User: The target is phosphoribosyl-AMP cyclohydrolase from Betaproteobacteria.

Target sequence: MYKNDKNQQEWLNEIKFDENGLIQVIIQDINSKILLMSAWMNIETLQESLNTGYTVYWSRSRKQIWHKGYLSGNFQIIREIRLDCDGDVILMQVEQINSISCHTGRNSCFFRKLVQKNNNEFIWDIVDNVIKDPKLIYSSKDKNE

Starting minibinder sequence: MFKLETNEKGRRRQRRLLRFFRERLRFFKKKKEEAEKKKNGDEDEKLIKVYEEVIAALRYVIEHQKEILKNN

Predicted starting complex, target first:
């Protein structure tokens, strides 16, 4: 029996979705504490994430639900959810299956480091290894990939 | 575990997810078997290892789903 129906509604009201109904979500590995990726959710994918226990995102470029890991097996099991002080960013601490969060085959999508070579030259240097060749991860021509 | 849905709805969703994971497991087992029959050197061995890792991940989340359904 749910005595908490209004309480569940009230906690959702504390989340400040932007003008497009989206909230940014930052993903951190629960064990290593490494920031893995960021993505976007709307209220439906947030609720789906809570209901399934796996992260479900909204793809802005494809304008559709994005079920993380369904093609690659690189699921993200939600272990903890936090809301930032302004209520407009969510932190999800996850168990990253296979330790690969990025479609490039890396642990983290934050693998390019800004390096200043001199006063007038900056580069984005690649500083993290590919753990698994993404061509091998997505080698099937299956439409579900 | 968070519960935003009625127990009946939530259980149906978890059963559907478990069924989906089992279907994906069968798919990757078949892909692995096909790759093993065609094995030609190091590239095919690397592909087989990738399938093995996806299979292991699916077995892990299947057990996770079974525990969720057992406790609900």
């Amino acid at each position: 029996m749910y005595k908490n129906d209004k309480n569940q509604q009230e906690w959702l009201n504390e989340i400040k979705f932007d003008e497009n109904g989206l909230i940014q979500v930052i993903i951190q590995d629960i064990n290593s504490k490494i920031l893995l990726m960021s993505a976007w959710m709307n209220i439906e994918t947030l609720q789906e994430s809570l209901n399934t226990g796996y992260t479900v995102y909204w793809s802005r470029s494809r304008k559709q639900i994005w079920h993380k890991g369904y093609l690659s097996g690189n699921f993200q099991i939600i272990r903890e959810i936090r809301l930032d002080c302004d209520g407009d960013v969510i932190l999800m601490q996850v168990e990253q299956i296979n330790s690969i969060s990025c479609h490039t085959g890396r642990n983290s999508c934050f693998f390019r480091k800004l390096v200043q070579k001199n006063n007038n030259e900056f580069i984005w240097d690649i500083v993290d290894n590919v753990i698994k060749d993404p061509k091998l991860i997505y080698s099937s021509k299956d439409k579900n990939e | 575990m968070f519960k935003l849905e009625t127990n009946e709805k939530g259980r149906r969703r978890q059963r559907r997810l478990l069924r989906f994971f089992r279907e994906r497991l069968r798919f990757f087992k078949k892909k692995k078997e096909e790759a093993e029959k065609k094995k030609n050197g190091d590239e095919d061995e690397k592909l087989i290892k990738v399938y093995e890792e996806v299979i292991a991940a699916l077995r892990y989340v299947i057990e996770h789903q079974k525990e969720i359904l057992k406790n609900n």

All structures and binding changes here are computed predictions, not laboratory measurements.

Tell me whether glutamine in place of the binder's Lys31, with methionine in place of Tyr60, leaves it binding better or worse than the parent, the best design so far.

Model: Worse, by prediction, and the mutant cannot be placed reliably on the target. Tyr60, in the second helix, lies against target Ile77, Glu95 and Ile97 and hydrogen-bonds to Glu95. Methionine lacks both ring and hydroxyl, making it the likelier cause, since Lys31 has no stable target contact.

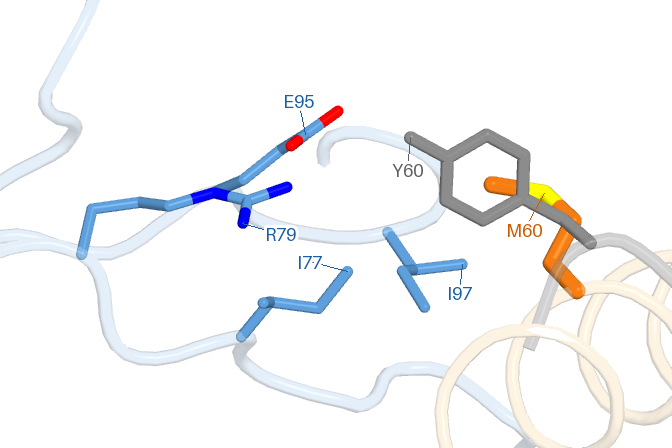
Methionine in place of Tyr60 near target Ile77, Glu95 and Ile97, with the old side chain gray, the new one orange and target residues blue. The close-ups each come from a single predicted structure, whose polar contacts are dashed; the text counts only contacts that most of the models share.

User: Categorise glutamate in place of Phe2 plus leucine in place of Phe21: affinity-enhancing, reducing or neutral?

Model: Predicted to be affinity-reducing, with no dependable binding arrangement. Phe2, in the binder's opening loop, covers target Leu50 and Ile81, a greasy patch ill suited to a charge. Phe21, in the first helix, meets target Tyr54 and Phe75, which leucine may reach less well. Either could be responsible.

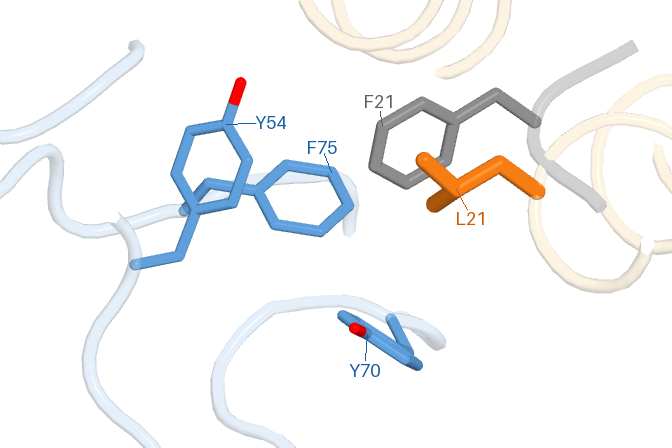
Leucine in place of Phe21, with target Tyr54, Tyr70 and Phe75.

User: Were the binder to carry tyrosine in place of Phe2 and arginine in place of Leu17, how would it fare?

Model: Likely worse than the parent, and its position on the target is uncertain. Tyrosine keeps the ring at position 2. Arginine seems more disruptive, putting a long, charged side chain where Leu17 rests on target Thr52 and Tyr54.

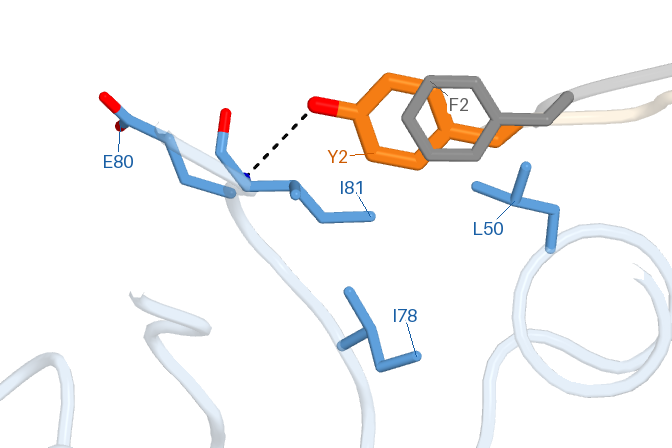
Tyrosine in place of Phe2, with target Leu50, Ile78 and Ile81.

User: Is it harmful or helpful to put leucine in place of Phe2, phenylalanine in place of Leu4 and Leu17, and alanine in place of Val61?

Model: Harmful, the prediction suggests, and no convincing complex forms. All four remain hydrophobic, so shape may be the problem. Rings could crowd the spots where Leu4 meets target Gln47, Leu50 and Asn51 and where Leu17 sits, while alanine offers less than Val61 to target Tyr54 and Phe75.

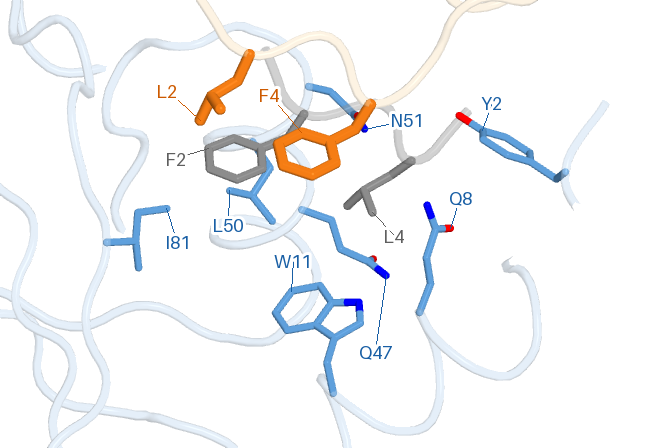
Phenylalanine in place of Leu4 and leucine in place of Phe2, overlaid on the parent's pose near target Gln47, Leu50, Asn51 and Ile81.

User: Is the mutant with isoleucine in place of Phe20 and aspartate in place of Leu58 predicted to bind more strongly?

Model: No, it appears to bind more weakly, without a trustworthy fit. Phe20 leans on target Tyr70, and Leu58 on target Phe75. Losing the first ring contact or setting a charge against Phe75 could each be costly.

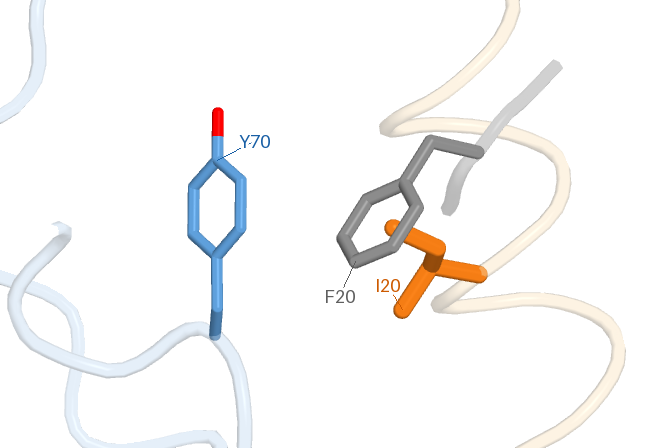
Isoleucine in place of Phe20, with target Tyr70.

User: Tell me whether tryptophan in place of both Phe2 and Phe27 makes binding better or worse.

Model: Neither; predicted binding is about equal, so the parent stays. Trp2 keeps target Leu50 and Ile81, reaches Ile78 and hydrogen-bonds to the Leu50 backbone. Losses nearby may offset this: binder Leu4 trades target Gln47 and Leu50 for Thr52, and binder Glu5 loses its hydrogen bond to target Asn51. Position 27 has no lasting contact either way.

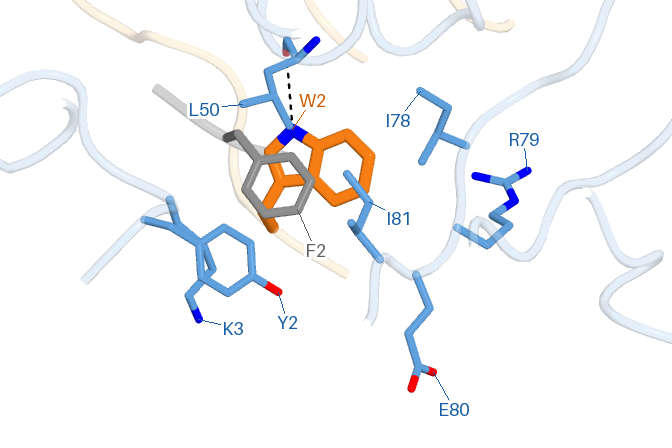
Tryptophan in place of Phe2, with the old binder overlaid on the new pose near target Leu50, Ile78 and Ile81.

User: How would you categorise tyrosine in place of Phe2 with lysine in place of Arg24?

Model: Affinity-enhancing, as modelled, and this becomes the parent. Tyr2 still covers target Leu50 and Ile81 and adds a hydrogen bond to the Ile81 backbone. Position 24 only brushes target Tyr70 before and after, and binder Lys46 gains contact with target Leu136. The result points to Arg17 as the trouble in the earlier Tyr2 mutant.

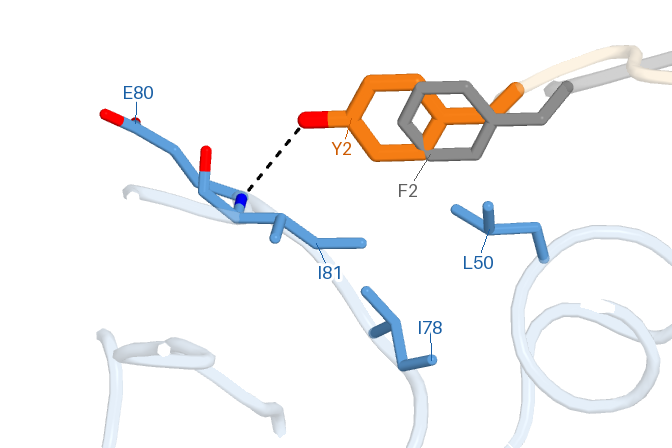
Tyrosine in place of Phe2, with target Leu50, Ile78 and Ile81.

User: How would the binder fare with serine in place of Tyr2, glutamine in place of Leu17, threonine in place of Val54 and tyrosine in place of Gln65?

Model: Likely far worse than the parent, with no reliable placement. Serine removes the ring from target Leu50 and Ile81, glutamine makes position 17 polar, and tyrosine adds bulk where Gln65 hydrogen-bonds to target Tyr54. Val54 only grazes target Ser72. No single mutation can be blamed.

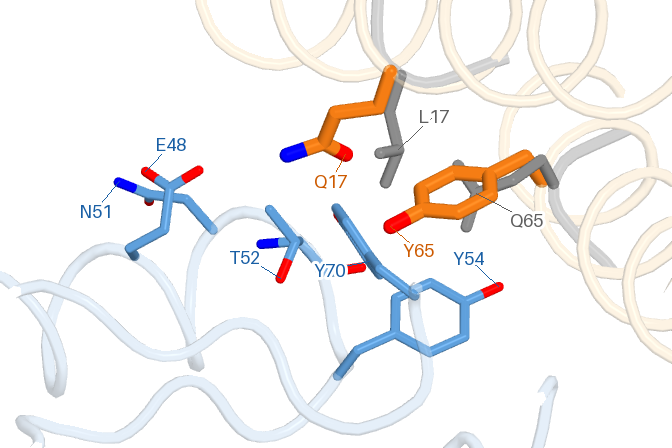
Glutamine in place of Leu17 and tyrosine in place of Gln65, overlaid on the parent's pose near target Thr52 and Tyr54.

User: Is it harmful or helpful to have glutamine in place of Met1, alanine in place of Lys49, asparagine in place of Glu53 and serine in place of Ala56?

Model: Helpful, according to the prediction, and all four are kept. Asn53 gives up glutamate's salt bridge to target Lys132, but still lies against it and hydrogen-bonds to the backbone of target Ser72. Binder Val50 picks up target Tyr138. Gln1 and Ala49 make only glancing contact and Ser56 none that persists, so the credit cannot be assigned.

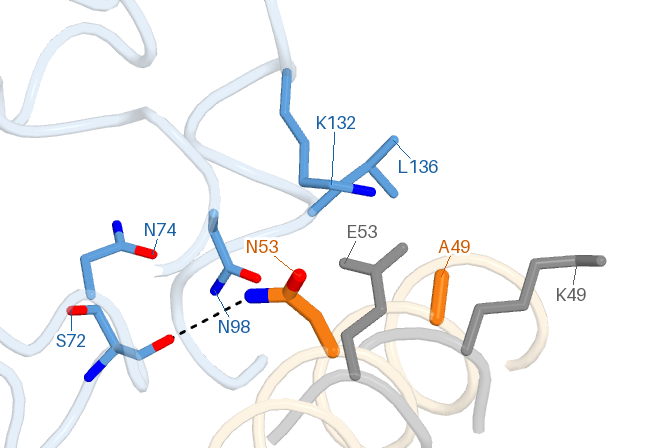
Asparagine in place of Glu53 and alanine in place of Lys49, with target Ser72, Lys132 and Leu136.

User: Is the mutant with glutamine in place of Glu45 and glutamate in place of Gln65 predicted to bind more strongly?

Model: No, it appears to bind more weakly. Glu65 keeps glutamine's hydrogen bond and packing with target Tyr54, and position 45 stays off the interface. Elsewhere, binder Leu4 loses target Gln47 and binder Gln14 loses its bond to the target's Asn51 backbone, for no evident reason.

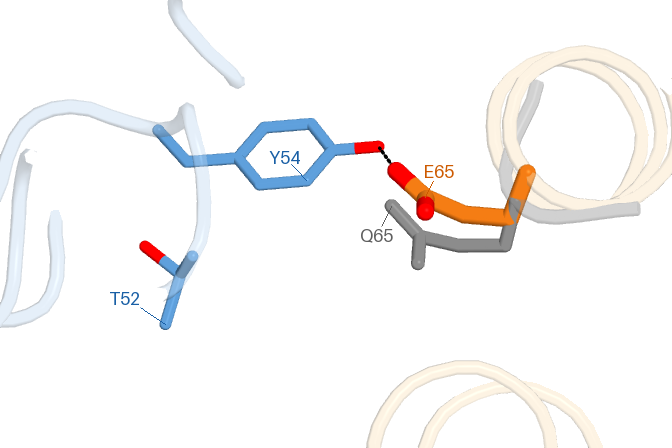
Glutamate in place of Gln65, with target Thr52 and Tyr54.

User: Tell me whether valine in place of Leu4, histidine in place of Gln14 and arginine in place of Lys46 leave binding better or worse.

Model: Better, by prediction, giving a new parent. Lys46 sits near the like charge of target Lys135. Arginine is also positive, but its broad, donor-rich tip hydrogen-bonds to the backbone of target Lys135, Tyr138 and Ser139. That may outweigh the lighter contacts of Val4 and His14 and the lost salt bridge between binder Arg13 and target Glu48. Binder Tyr2 also shifts its hydrogen bond from the target's Ile81 backbone to that of Leu50, and gains Ile78.

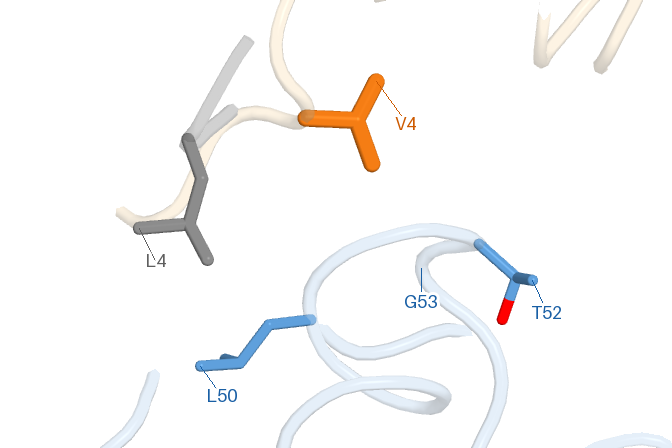
Valine in place of Leu4, with the old binder overlaid on the new pose near target Leu50, Thr52 and Gly53.

User: Categorise methionine in place of Tyr51, leucine in place of Ala57, and alanine in place of both Tyr60 and Val61.

Model: Strongly affinity-reducing in the prediction, with no credible complex. Ala57 sits against target Gly73 and Phe75, probably leaving little room for leucine. The alanines remove Tyr60's hydrogen bond to target Glu95 and shorten Val61's reach to target Tyr54 and Phe75. Tyr51 only skims target Ser139, so it may matter least.

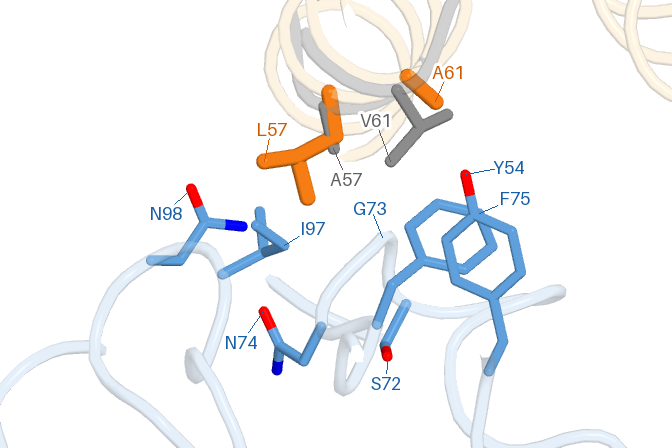
Leucine in place of Ala57 and alanine in place of Val61, overlaid on the parent's pose near target Tyr54, Gly73 and Phe75.

User: Were the current parent to carry glutamine in place of Glu45 and glutamate in place of Gln65, how would it fare?

Model: Likely better, and both are carried forward. Here Gln65 only hydrogen-bonds to target Tyr54, while Glu65 also lies against it. Position 45 still makes no stable contact. This same pair fares worse without Val4, His14 and Arg46, so its effect seems to depend on background, and the contacts explain little of the reversal.

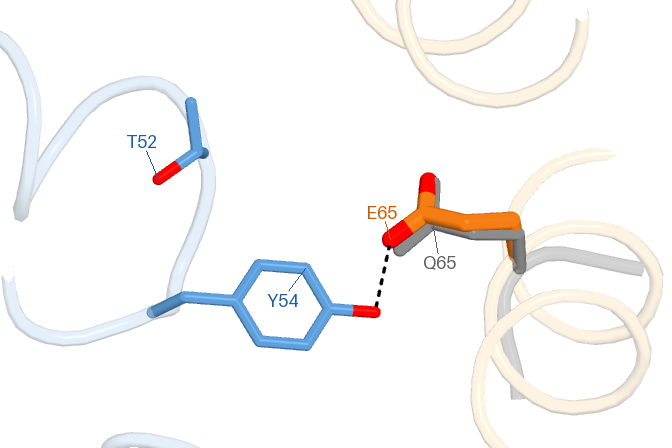
Glutamate in place of Gln65, with target Thr52 and Tyr54.

User: Is lysine in place of Glu52, with threonine in place of Leu58, harmful or helpful?

Model: Harmful, as modelled. Thr58 loses leucine's contact with target Phe75, and binder Ala57 loses that ring too, while position 52 stays clear of the target. New contacts from binder Tyr51 to target Ser139 and binder His64 to target Tyr54 apparently don't compensate. As with aspartate earlier, a shorter, polar residue seems a poor partner for Phe75.

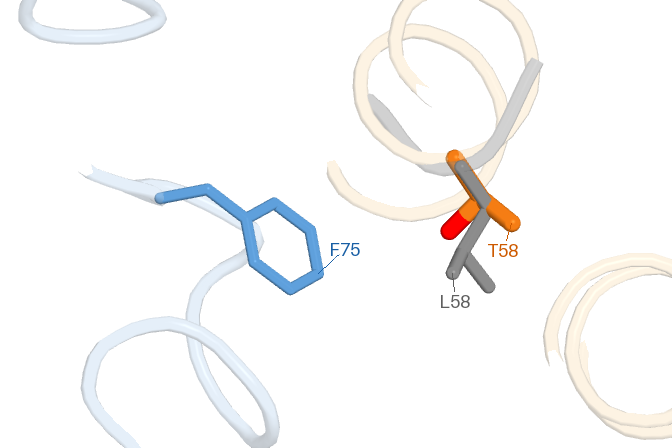
Threonine in place of Leu58, with target Phe75.

User: Is the mutant with serine in place of Leu47 and methionine in place of Val50 predicted to bind more strongly?

Model: No, it appears weaker. Ser47 loses leucine's contact with target Ser139, while Met50 covers the same target stretch as valine, Leu136 to Ser139. Binder Arg46 moves toward target Leu136 and loses its bonds to the Lys135 and Tyr138 backbone, perhaps displaced by the longer methionine.

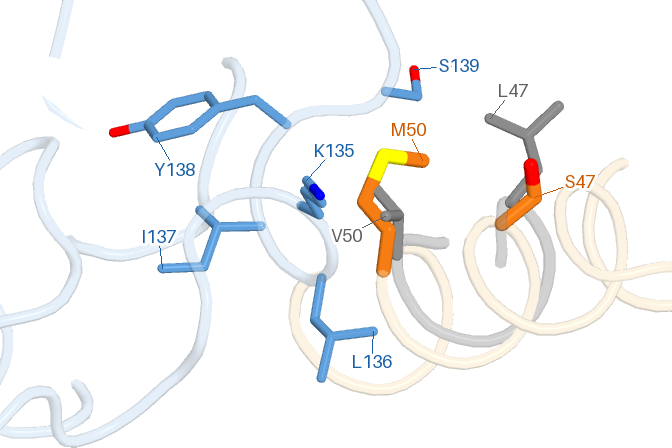
Methionine in place of Val50 and serine in place of Leu47, with target Lys135 to Ser139.

User: Tell me whether proline in place of Glu5 and glycine in place of Ala57 leave binding better or worse.

Model: Better, by prediction, and both are kept. Pro5 lightly touches target Leu50 and Asn51 and may stiffen the opening loop. Gly57 makes fainter contact than alanine with target Gly73 and Phe75, but losing the methyl may let the helix settle closer. Binder Asn53 gains a hydrogen bond to target Asn74, and binder His14 one to the target's Asn51 backbone, although binder Leu17 loses target Tyr54.

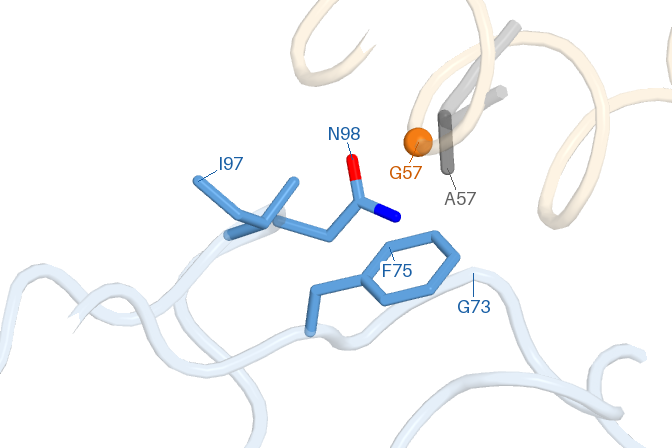
Glycine in place of Ala57, with target Gly73, Phe75, Ile97 and Asn98.

User: Which design is best overall, and what does this target want?

Model: That last mutant is best, with a confidently modelled interface and far better predicted binding than the start.

Final sequence: QYKVPTNEKGRRRHRRLLRFFREKLRFFKKKKEEAEKKKNGDEDQRLIAVYENVISGLRYVIEHEKEILKNN

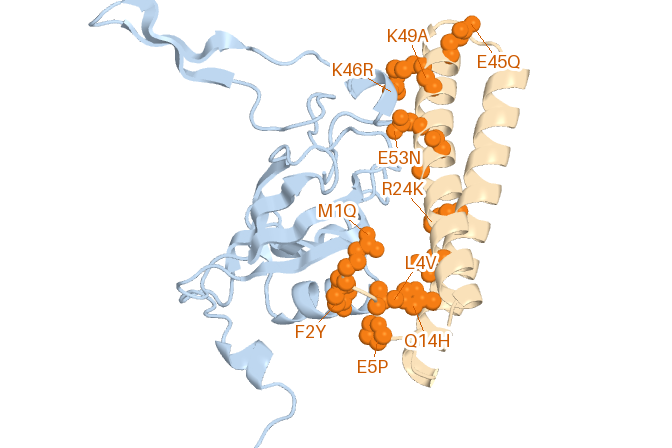
The whole final complex, with the target pale blue, the binder pale orange and side chains that differ from the start as orange spheres.

The predictions favor an aromatic residue at binder position 2, especially tyrosine, over target Leu50, Ile78 and Ile81. They favor hydrophobic cover on the target's aromatic rings: binder Phe20 on Tyr70, and binder Phe21, Leu58 and Val61 on the Tyr54 and Phe75 patch. Binder Leu17 rests on target Thr52, and binder Tyr60 spans target Ile77 and Ile97 while bonding to Glu95.

Along the second helix, they favor compact Val50 against target Leu136 to Ser139, and a minimal residue at 57 facing target Gly73. The binder's polar contacts come from Arg46 to the target backbone around Lys135, Asn53 to target Ser72, Asn74 and Lys132, and Ser56 to target Asn98. Binder His14 bonds to the target's Asn51 backbone and Glu65 to target Tyr54, though Glu65 is favored only in the later background.

The predictions argue against charged or small polar residues at binder positions 2, 17 and 58, trimming Tyr60 or Val61, and extra bulk at 50 or 57. Every mutant combines several mutations, so these preferences remain inferences.